Side-chain substitutions in a nanobody against a xylose isomerase-like TIM barrel protein

The surface this nanobody covers is made of a proline-containing loop, the helices near it and parts of several strands, with hydrophobic side chains lying among acidic ones. It belongs to a xylose isomerase-like TIM barrel protein from Actinomycetes, and the sequence here may be just one domain. Every structure and binding effect below comes from a computational model's assessment of the interface, not from measurement.

Target sequence: MDRLVVALEGNPTTSILSAMRASAERLAGRRGWVIDPPRFLDQSDASGARWVGFGLQLYTALPPWGDEIDPGVDRAHLEEVKELAGEVCRLSEEHGVSFQVEFAGELVGMVERGRMDSGLEDTLIGEWERTLNHAKRRH

Starting nanobody: QVQLQESGGGLVQAGGSLRLSCAASGNTLSINVMGWYRQAPGKEREFVAGIRYALKKYADSVKGRFTISRDNAKNTVYLQMNSLKPEDTAVYYCAAFDVDDGPDYWGQGTQVTVSS

Structure prediction before any mutation:
């Protein structure tokens, strides 16, 4: 299992912190989550710098750390990522903030001005969706 | 069926760089995971790096030195290997994994040798 992290850029205000806490609560009640709902995180790194964000737990199908994931579970994770990304886009638009999205310490993409970049929209979500749709065997 | 063609191996001095390529052909649309593994003489095969959509993972021994990437237009996965060490010497295999209960696919392997 690995965590998708959505980290707030810049210095947090009371307004965005309150909104993010409310978003985590809303997301938790909006659907059933495979592992856990997105968790609001407010932490300091090893250097003492504060970072604020969401964490979403995902099953990983990257050998040797994961067996083949049931397609239904994998699709549920895709929908969880889309749900979180949508809420993050809303927060970004409403509060004028940006987010960095990371997985296993690697940058995946950004949300700025209420929009996902191509890394999130096309390369992560789009390719994930296309692969699952092809795997369903339509013939 | 999926076929994997590896290239880019060779002999390099410690501290040098190499770039491995793995071109996939055939029925690749249901492949969700591609990765690199390596096997040194007398050792078991070990994971090096993997990519699933935009999600990447690395073995601890190569983090910060190796970078995996994918060119979807060419159905090709790359492994950029920097700051190479003698302990990176191995046969490197490309692998691809189907989202369904399809077979795992493996390349023939390419030798990487890092001299002191």
């Amino acid at each position: 299992m690995d965590r998708l992290v959505v980290a707030l850029e810049g210095n947090p205000t009371t307004s965005i912190l309150s909104a993010m806490r409310a978003s985590a609560e809303r997301l938790a009640g909006r659907r059933g989550w495979v592992i856990d709902p997105p968790r609001f995180l407010d932490q300091s790194d090893a250097s003492g710098a504060r970072w604020v964000g969401f964490g979403l737990q995902l099953y990983t199908a990257l050998p040797p750390w994961g067996d083949e994931i049931d397609p239904g579970v994998d699709r549920a994770h895709l929908e969880e990522v889309k749900e979180l990304a949508g809420e993050v886009c809303r927060l970004s638009e409403e509060h004028g903030v940006s987010f960095q999205v990371e997985f296993a310490g690697e940058l995946v993409g950004m949300v700025e001005r209420g929009r996902m970049d191509s890394g999130l929209e096309d390369t992560l979500i789009g390719e994930w969706e296309r692969t699952l749709n092809h795997a369903k065997r339509r013939h | 069926q999926v076929q994997l063609q590896e290239s880019g191996g060779g002999l390099v001095q410690a501290g040098g760089s190499l770039r491995l390529s793995c071109a996939a052909s055939g029925n690749t649309l249901s492949i969700n995971v591609m990765g690199w593994y390596r096997q040194a003489p007398g050792k078991e095969r070990e994971f090096v790096a993997g990519i699933r959509y935009a999600l990447k993972k690395y073995a601890d021994s190569v983090k910060g030195r190796f970078t995996i990437s994918r060119d979807n237009a060419k159905n090709t996965v790359y492994l950029q290997m920097n700051s190479l060490k003698p302990e990176d010497t191995a046969v490197y295999y490309c692998a691809a994994f189907d989202v369904d209960d399809g077979p795992d696919y493996w390349g023939q392997g390419t030798q990487v040798t890092v001299s002191s």

Numbering runs sequentially along each chain and follows no antibody scheme. Each candidate is made from and compared with the parent, meaning the best design so far.

1. L29Q/A54W is predicted to be damaging. In the parent, L29 in CDR1 rests against target H134, and A54 in CDR2 sits on the target's helical T123 and L124. The candidate cannot be placed reliably, so its contacts are unknown. Tryptophan may be too large for a site occupied by a methyl group, but its effect cannot be separated from the glutamine's.

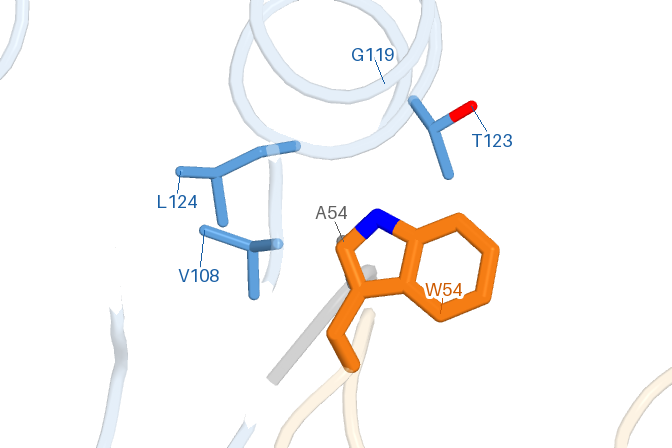
A54W near target V108, G119, T123 and L124, with the old side chain in gray, the new one in orange and target residues in blue. Only one of the repeated predictions is pictured each time, with dashes for its possible hydrogen bonds; the text follows the consensus of the predictions, so the two can differ.

2. L29R/L55I is expected to be damaging. Binder L29 contacts target H134, while L55 in CDR2 lies against the hydrophobic target pair F103 and L124. No dependable binding mode emerges afterward. Isoleucine branches closer to the backbone and might fit that patch poorly, or arginine might be a poor neighbor for the histidine.

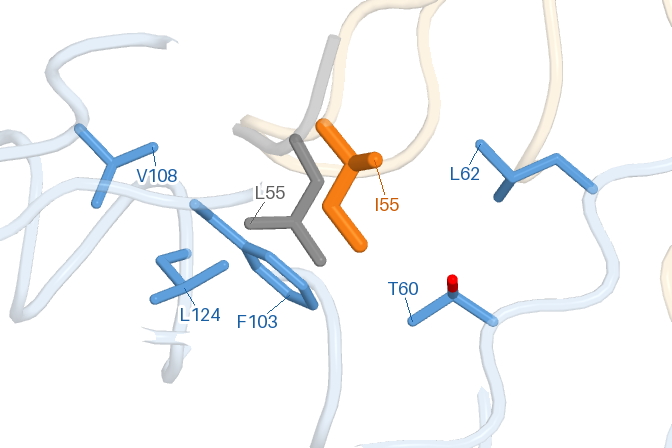
L55I among target T60, L62, F103, V108 and L124.

3. For Y53D/V99I, the predicted effect is damaging. The ring of Y53 in CDR2 spreads over target L124, E127, W128 and T131, and V99 in CDR3 meets target A135. The new arrangement is uncertain. Aspartate gives up the aromatic surface and would put negative charge near target E127, making it the likelier cause, though the isoleucine could contribute.

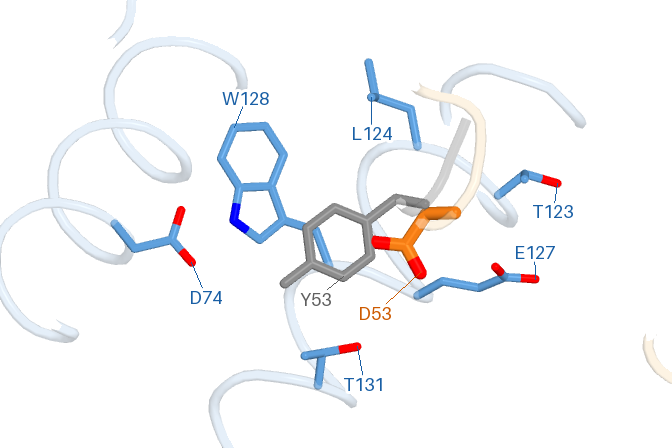
Y53D with target D74, L124, E127, W128 and T131.

4. R52D/F97Y is modelled as damaging. The parent's R52 in CDR2 forms a salt bridge with target D74, and F97 in CDR3 leans on target P63. Although the candidate has no trustworthy pose, replacing an attractive charge pair with two carboxylates is a plausible explanation. The tyrosine cannot be judged from this pairing.

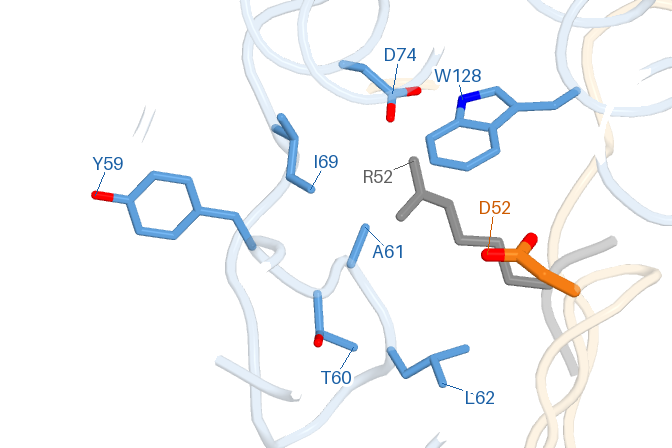
R52D laid onto the parent's pose, near target Y59, L62, D74 and W128.

5. G50F/F97Y is predicted to be advantageous and becomes the parent. G50 in CDR2 only grazes target L62, whereas F50 settles against target T60, L62 and F103, apparently filling a largely hydrophobic gap. Binder Y97 keeps the contact with target P63 and adds A61. Elsewhere, binder N32 gains a hydrogen bond to target D74, binder K57 reaches target A104, and binder D101 no longer sits near the like-charged target E68. The new ring is an appealing explanation, but neither substitution is tested alone.

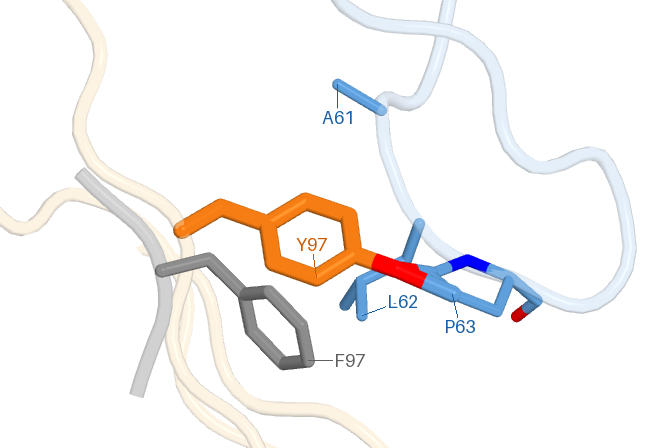
F97Y beside target A61, L62 and P63.

6. R52I is predicted to be severely damaging. In this parent, the arginine both pairs with target D74 and hydrogen-bonds to the backbone of target Y59. An isoleucine side chain can do neither, and the nanobody loses its well-defined placement. As the only substitution, it points to these polar interactions as an anchor.

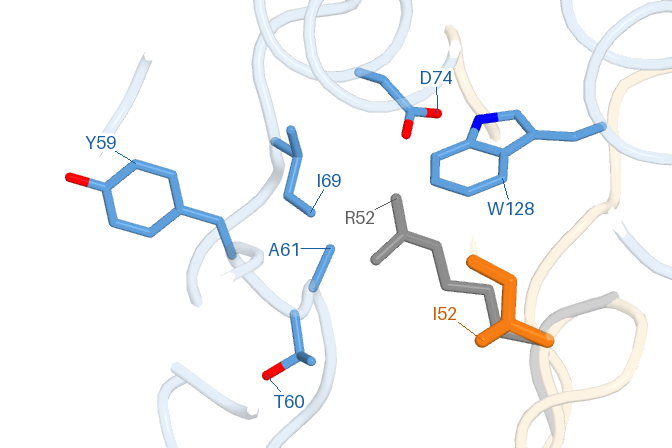
R52I superimposed on the parent's pose, with target Y59, I69, D74 and W128.

7. With D98E/D101I, the computed effect is strongly damaging. Both positions are in CDR3, where D98 has no consistent target contact and D101 just brushes target R138. No convincing complex results, and the parent's contacts do not explain why. The aspartates may help set the shape of the loop.

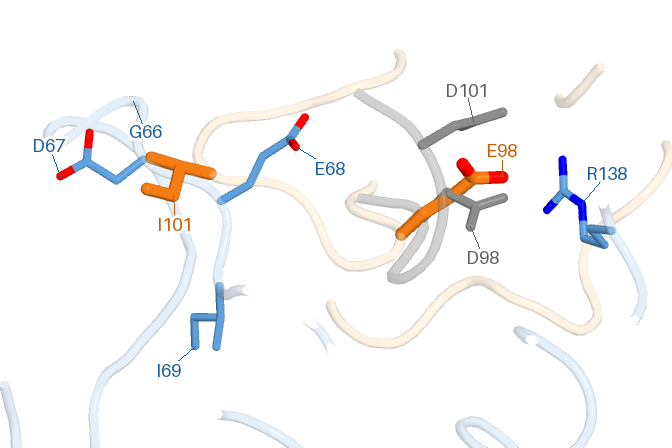
D98E/D101I laid onto the parent's pose, near target G66, D67, E68, I69 and R138.

8. L55Y/D101S is expected to be very damaging. Binder L55 nestles against target F103, V108 and L124, while binder D101 has only its glancing contact with target R138. The candidate's position is unresolved. A longer, hydroxyl-tipped ring could crowd the leucine's site, but candidate 7 also replaces D101, so that loss remains a possible cause.

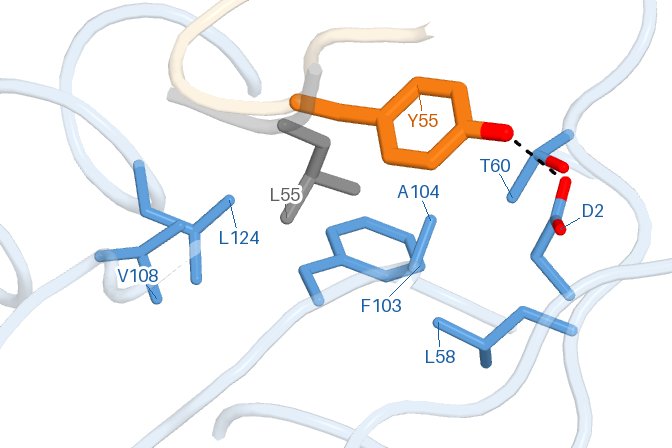
L55Y with target D2, L58, F103, V108 and L124.

9. S30T is advantageous in the prediction and is carried forward. The serine in CDR1 contacts target A135, and threonine extends this to target H134. It retains a hydroxyl and adds a methyl group, which probably gives a closer fit at the end of this target helix. The gain comes even though binder Y53 loses target L124 and binder V99 loses target A135.

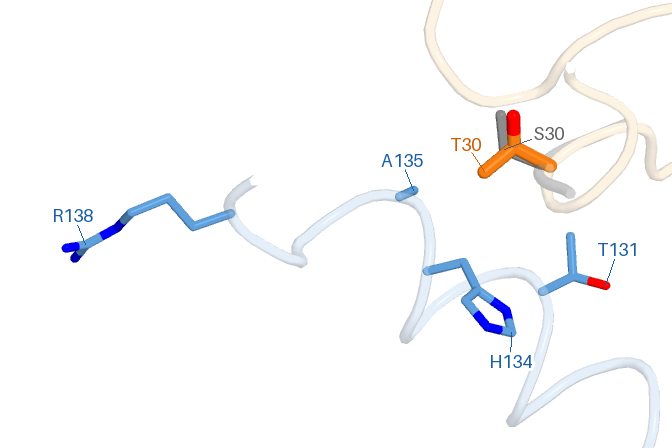
S30T next to target T131, H134, A135 and R138.

10. Y53F/L55V is predicted to be highly damaging. The parent's Y53 hydrogen-bonds to target D74 while lying across target E127, W128 and T131, and binder L55 covers target F103, V108 and L124. New contacts cannot be assigned reliably. Both substitutions look conservative, yet one deletes a bonding hydroxyl and the other shortens a packing side chain, and either could account for the result.

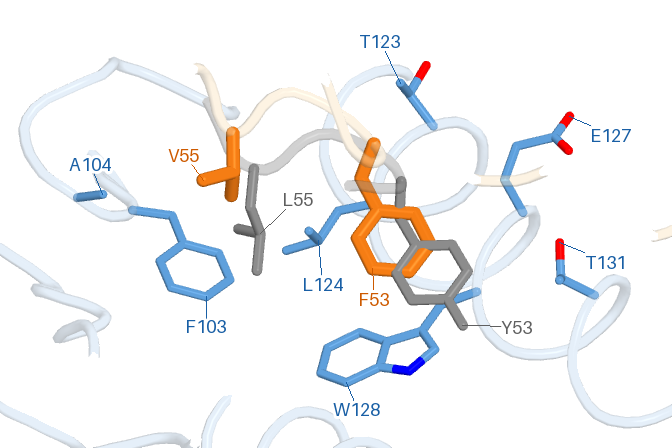
Y53F/L55V facing target F103, L124, E127, W128 and T131.

11. On its own, G35N is modelled as severely damaging. This glycine at the end of CDR1 makes no regular contact with the target, and the candidate has no settled pose, so contacts offer no explanation. There may simply be too little room for a side chain, either within the nanobody or against the target loop.

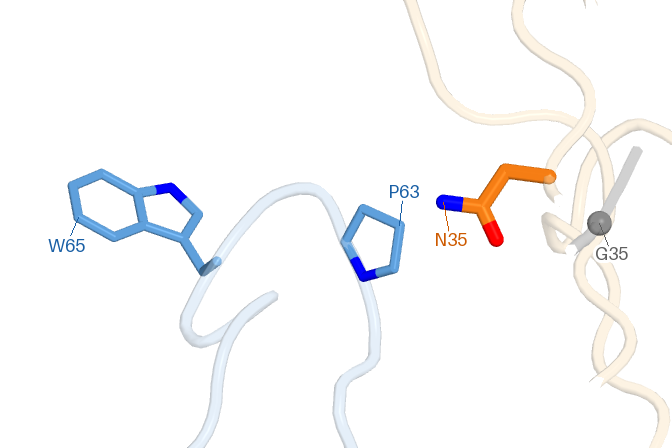
G35N in relation to target P63 and W65.

12. D100G is predicted to be tolerated, with essentially no change, and the parent is kept. D100 in CDR3 rests on target A135, whereas glycine skims target E68, I69 and P71. Meanwhile, target R138 picks up packing from binder T30 and a salt bridge from binder D98. These gains may offset the lost contact.

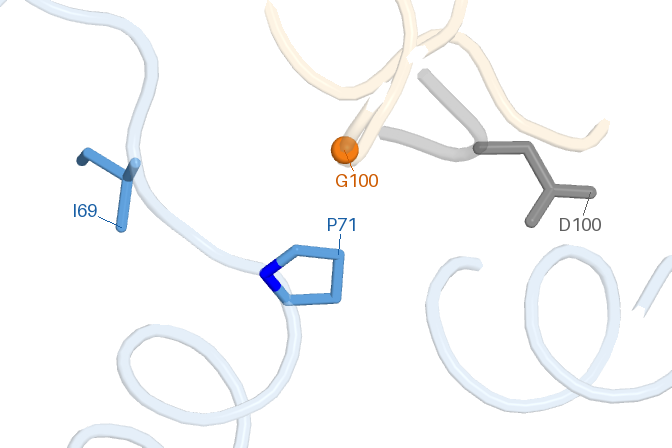
D100G near target I69 and P71, with the parent laid onto the new pose.

13. The pair L29D/V33T is predicted to be advantageous, and both substitutions enter the parent. Binder D29 contacts target H134 just as leucine does, and CDR1 position 33 has no persistent target contact on either side of this change. Binder Y53 gains a hydrogen bond to target W128, while those from binder N32 to target D74 and binder R52 to the target Y59 backbone disappear. A carboxylate may suit the histidine, but the contacts do not show which substitution helps.

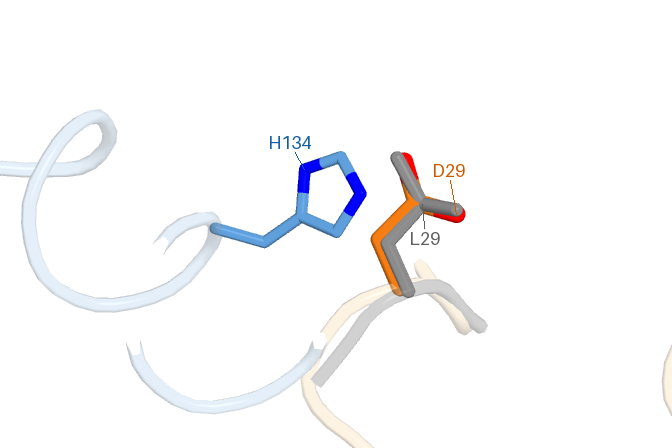
L29D alongside target H134.

14. P103A is expected to be advantageous, and this candidate becomes the parent. Neither proline nor alanine steadily touches the target from this CDR3 position. However, the hydrogen bonds from binder N32 to target D74 and binder R52 to the target Y59 backbone return, and binder Y97 gains target G66. The effect looks indirect: releasing proline's backbone constraint may let the loop seat better.

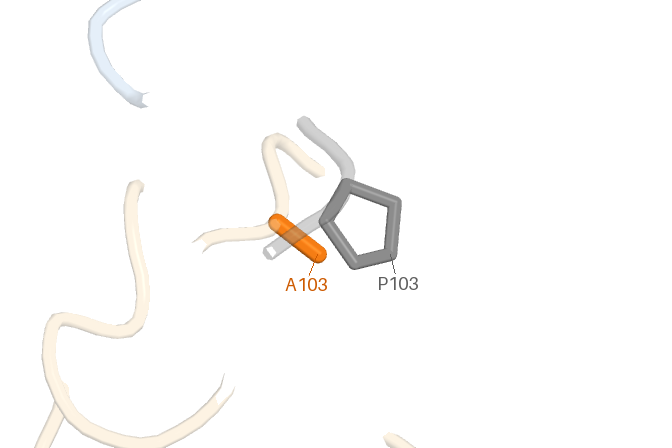
P103A with the parent laid onto the new pose and no target residue close enough to draw.

15. G35V/L55K is computed to be strongly damaging. The parent's G35 lightly touches target W65, and its L55 remains on target F103, V108 and L124. The candidate yields no credible placement. Lysine would bring a charge to a hydrophobic patch, and valine adds bulk where asparagine is already unfavorable, so both are suspects.

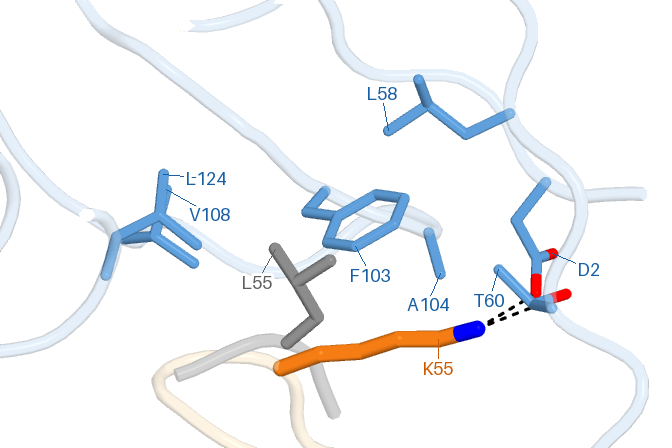
L55K among target D2, L58, F103, V108 and L124.

16. The prediction for R52V/V99H is severely damaging. Binder R52 holds target D74 and the Y59 backbone, and binder V99 now lies against target P71, D74 and L132. The resulting geometry is too uncertain to read. Given candidate 6, losing the arginine could be sufficient, which leaves open whether a larger, more polar histidine fits the valine's site.

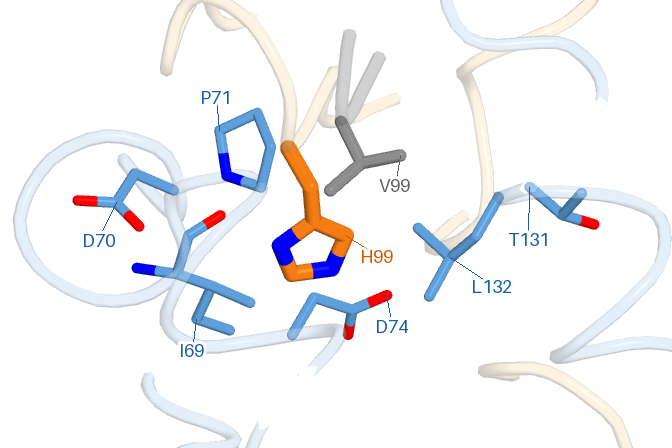
V99H laid onto the parent's pose, near target I69, P71, D74 and L132.

17. D104T is predicted to be damaging. This CDR3 aspartate sits against target P64 and W65 and hydrogen-bonds to the W65 backbone; threonine bonds to the target P63 backbone instead. Binder Y37, F47 and Y97 lose target P63, L62 and G66, respectively. In exchange, binder Y97 meets target L62, and binder V99 and D100 hydrogen-bond to target R137. Those additions apparently do not make up for the disturbed fit around the target loop.

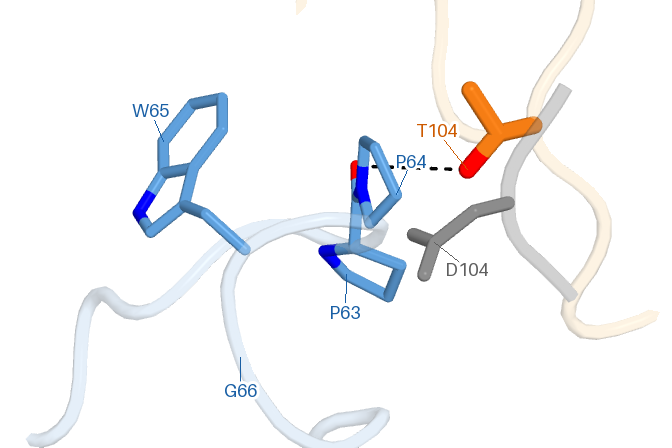
D104T beside target P63, P64, W65 and G66.

18. A96S/Y97D, in CDR3, is modelled as damaging. Binder position 96 merely trades a faint contact with target W65 for one with P63. Binder Y97 covers target W65, G66 and I69 and hydrogen-bonds to the I69 backbone, whereas aspartate scarcely reaches target A61. Binder N32 and Y53 lose their hydrogen bonds to target D74, and Y53 also loses its bond to target W128 while regaining target L124. Loss of the ring is the likelier cause, though it is not isolated.

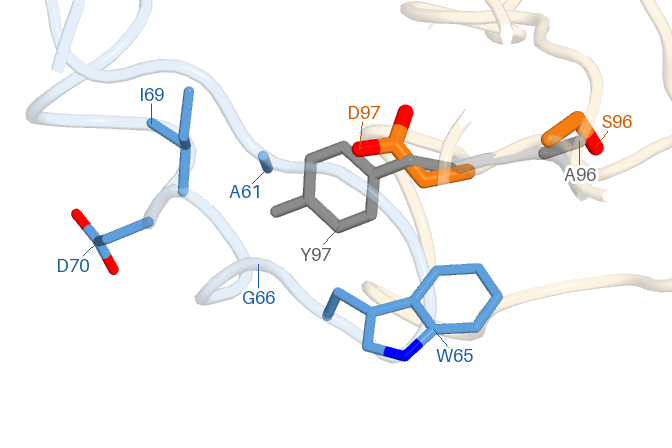
A96S/Y97D with target A61, W65, G66, I69 and D70.

The best design overall is candidate 14, which carries L29D/S30T/V33T/G50F/F97Y/P103A. It is predicted to bind far better than the starting nanobody, and its interface is modelled with confidence.

Final sequence: QVQLQESGGGLVQAGGSLRLSCAASGNTDTINTMGWYRQAPGKEREFVAFIRYALKKYADSVKGRFTISRDNAKNTVYLQMNSLKPEDTAVYYCAAYDVDDGADYWGQGTQVTVSS

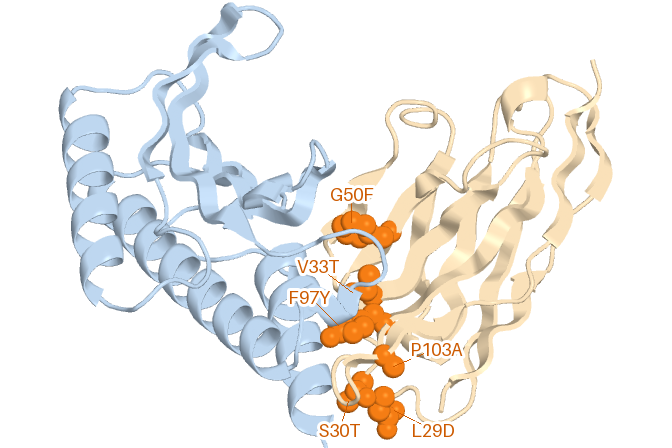
The whole final complex, with the target in pale blue, the binder in pale orange and side chains that differ from the start as orange spheres.

The predictions favor a binder that surrounds target D74 with polar partners: arginine at 52 for the salt bridge, with N32 and Y53 supplying hydrogen bonds. The tyrosine also lays its ring on target E127, W128 and T131. Next to this, they favor well-fitted hydrophobic side chains, with binder F50 on target T60, L62 and F103, a small A54 on target T123 and L124, and L55 on target F103, V108 and L124. Among these positions, only 52 is tested by a lone substitution.

Along target P63 to I69, the favored arrangement has tyrosine at binder 97 and aspartate at 104, each combining packing with a hydrogen bond to the target backbone. Alanine is preferred over proline at binder 103. Near target H134, the predictions favor threonine at binder 30 and, when introduced with T33, aspartate at 29. Binder position 100 can do without its side chain.

The clearest things to avoid are removing the binder's R52, enlarging G35 and replacing D104 with threonine. Candidates that replace binder Y53, A54, L55, Y97, D98, V99 or D101 are also predicted to bind worse, although each carries another substitution that may share the blame.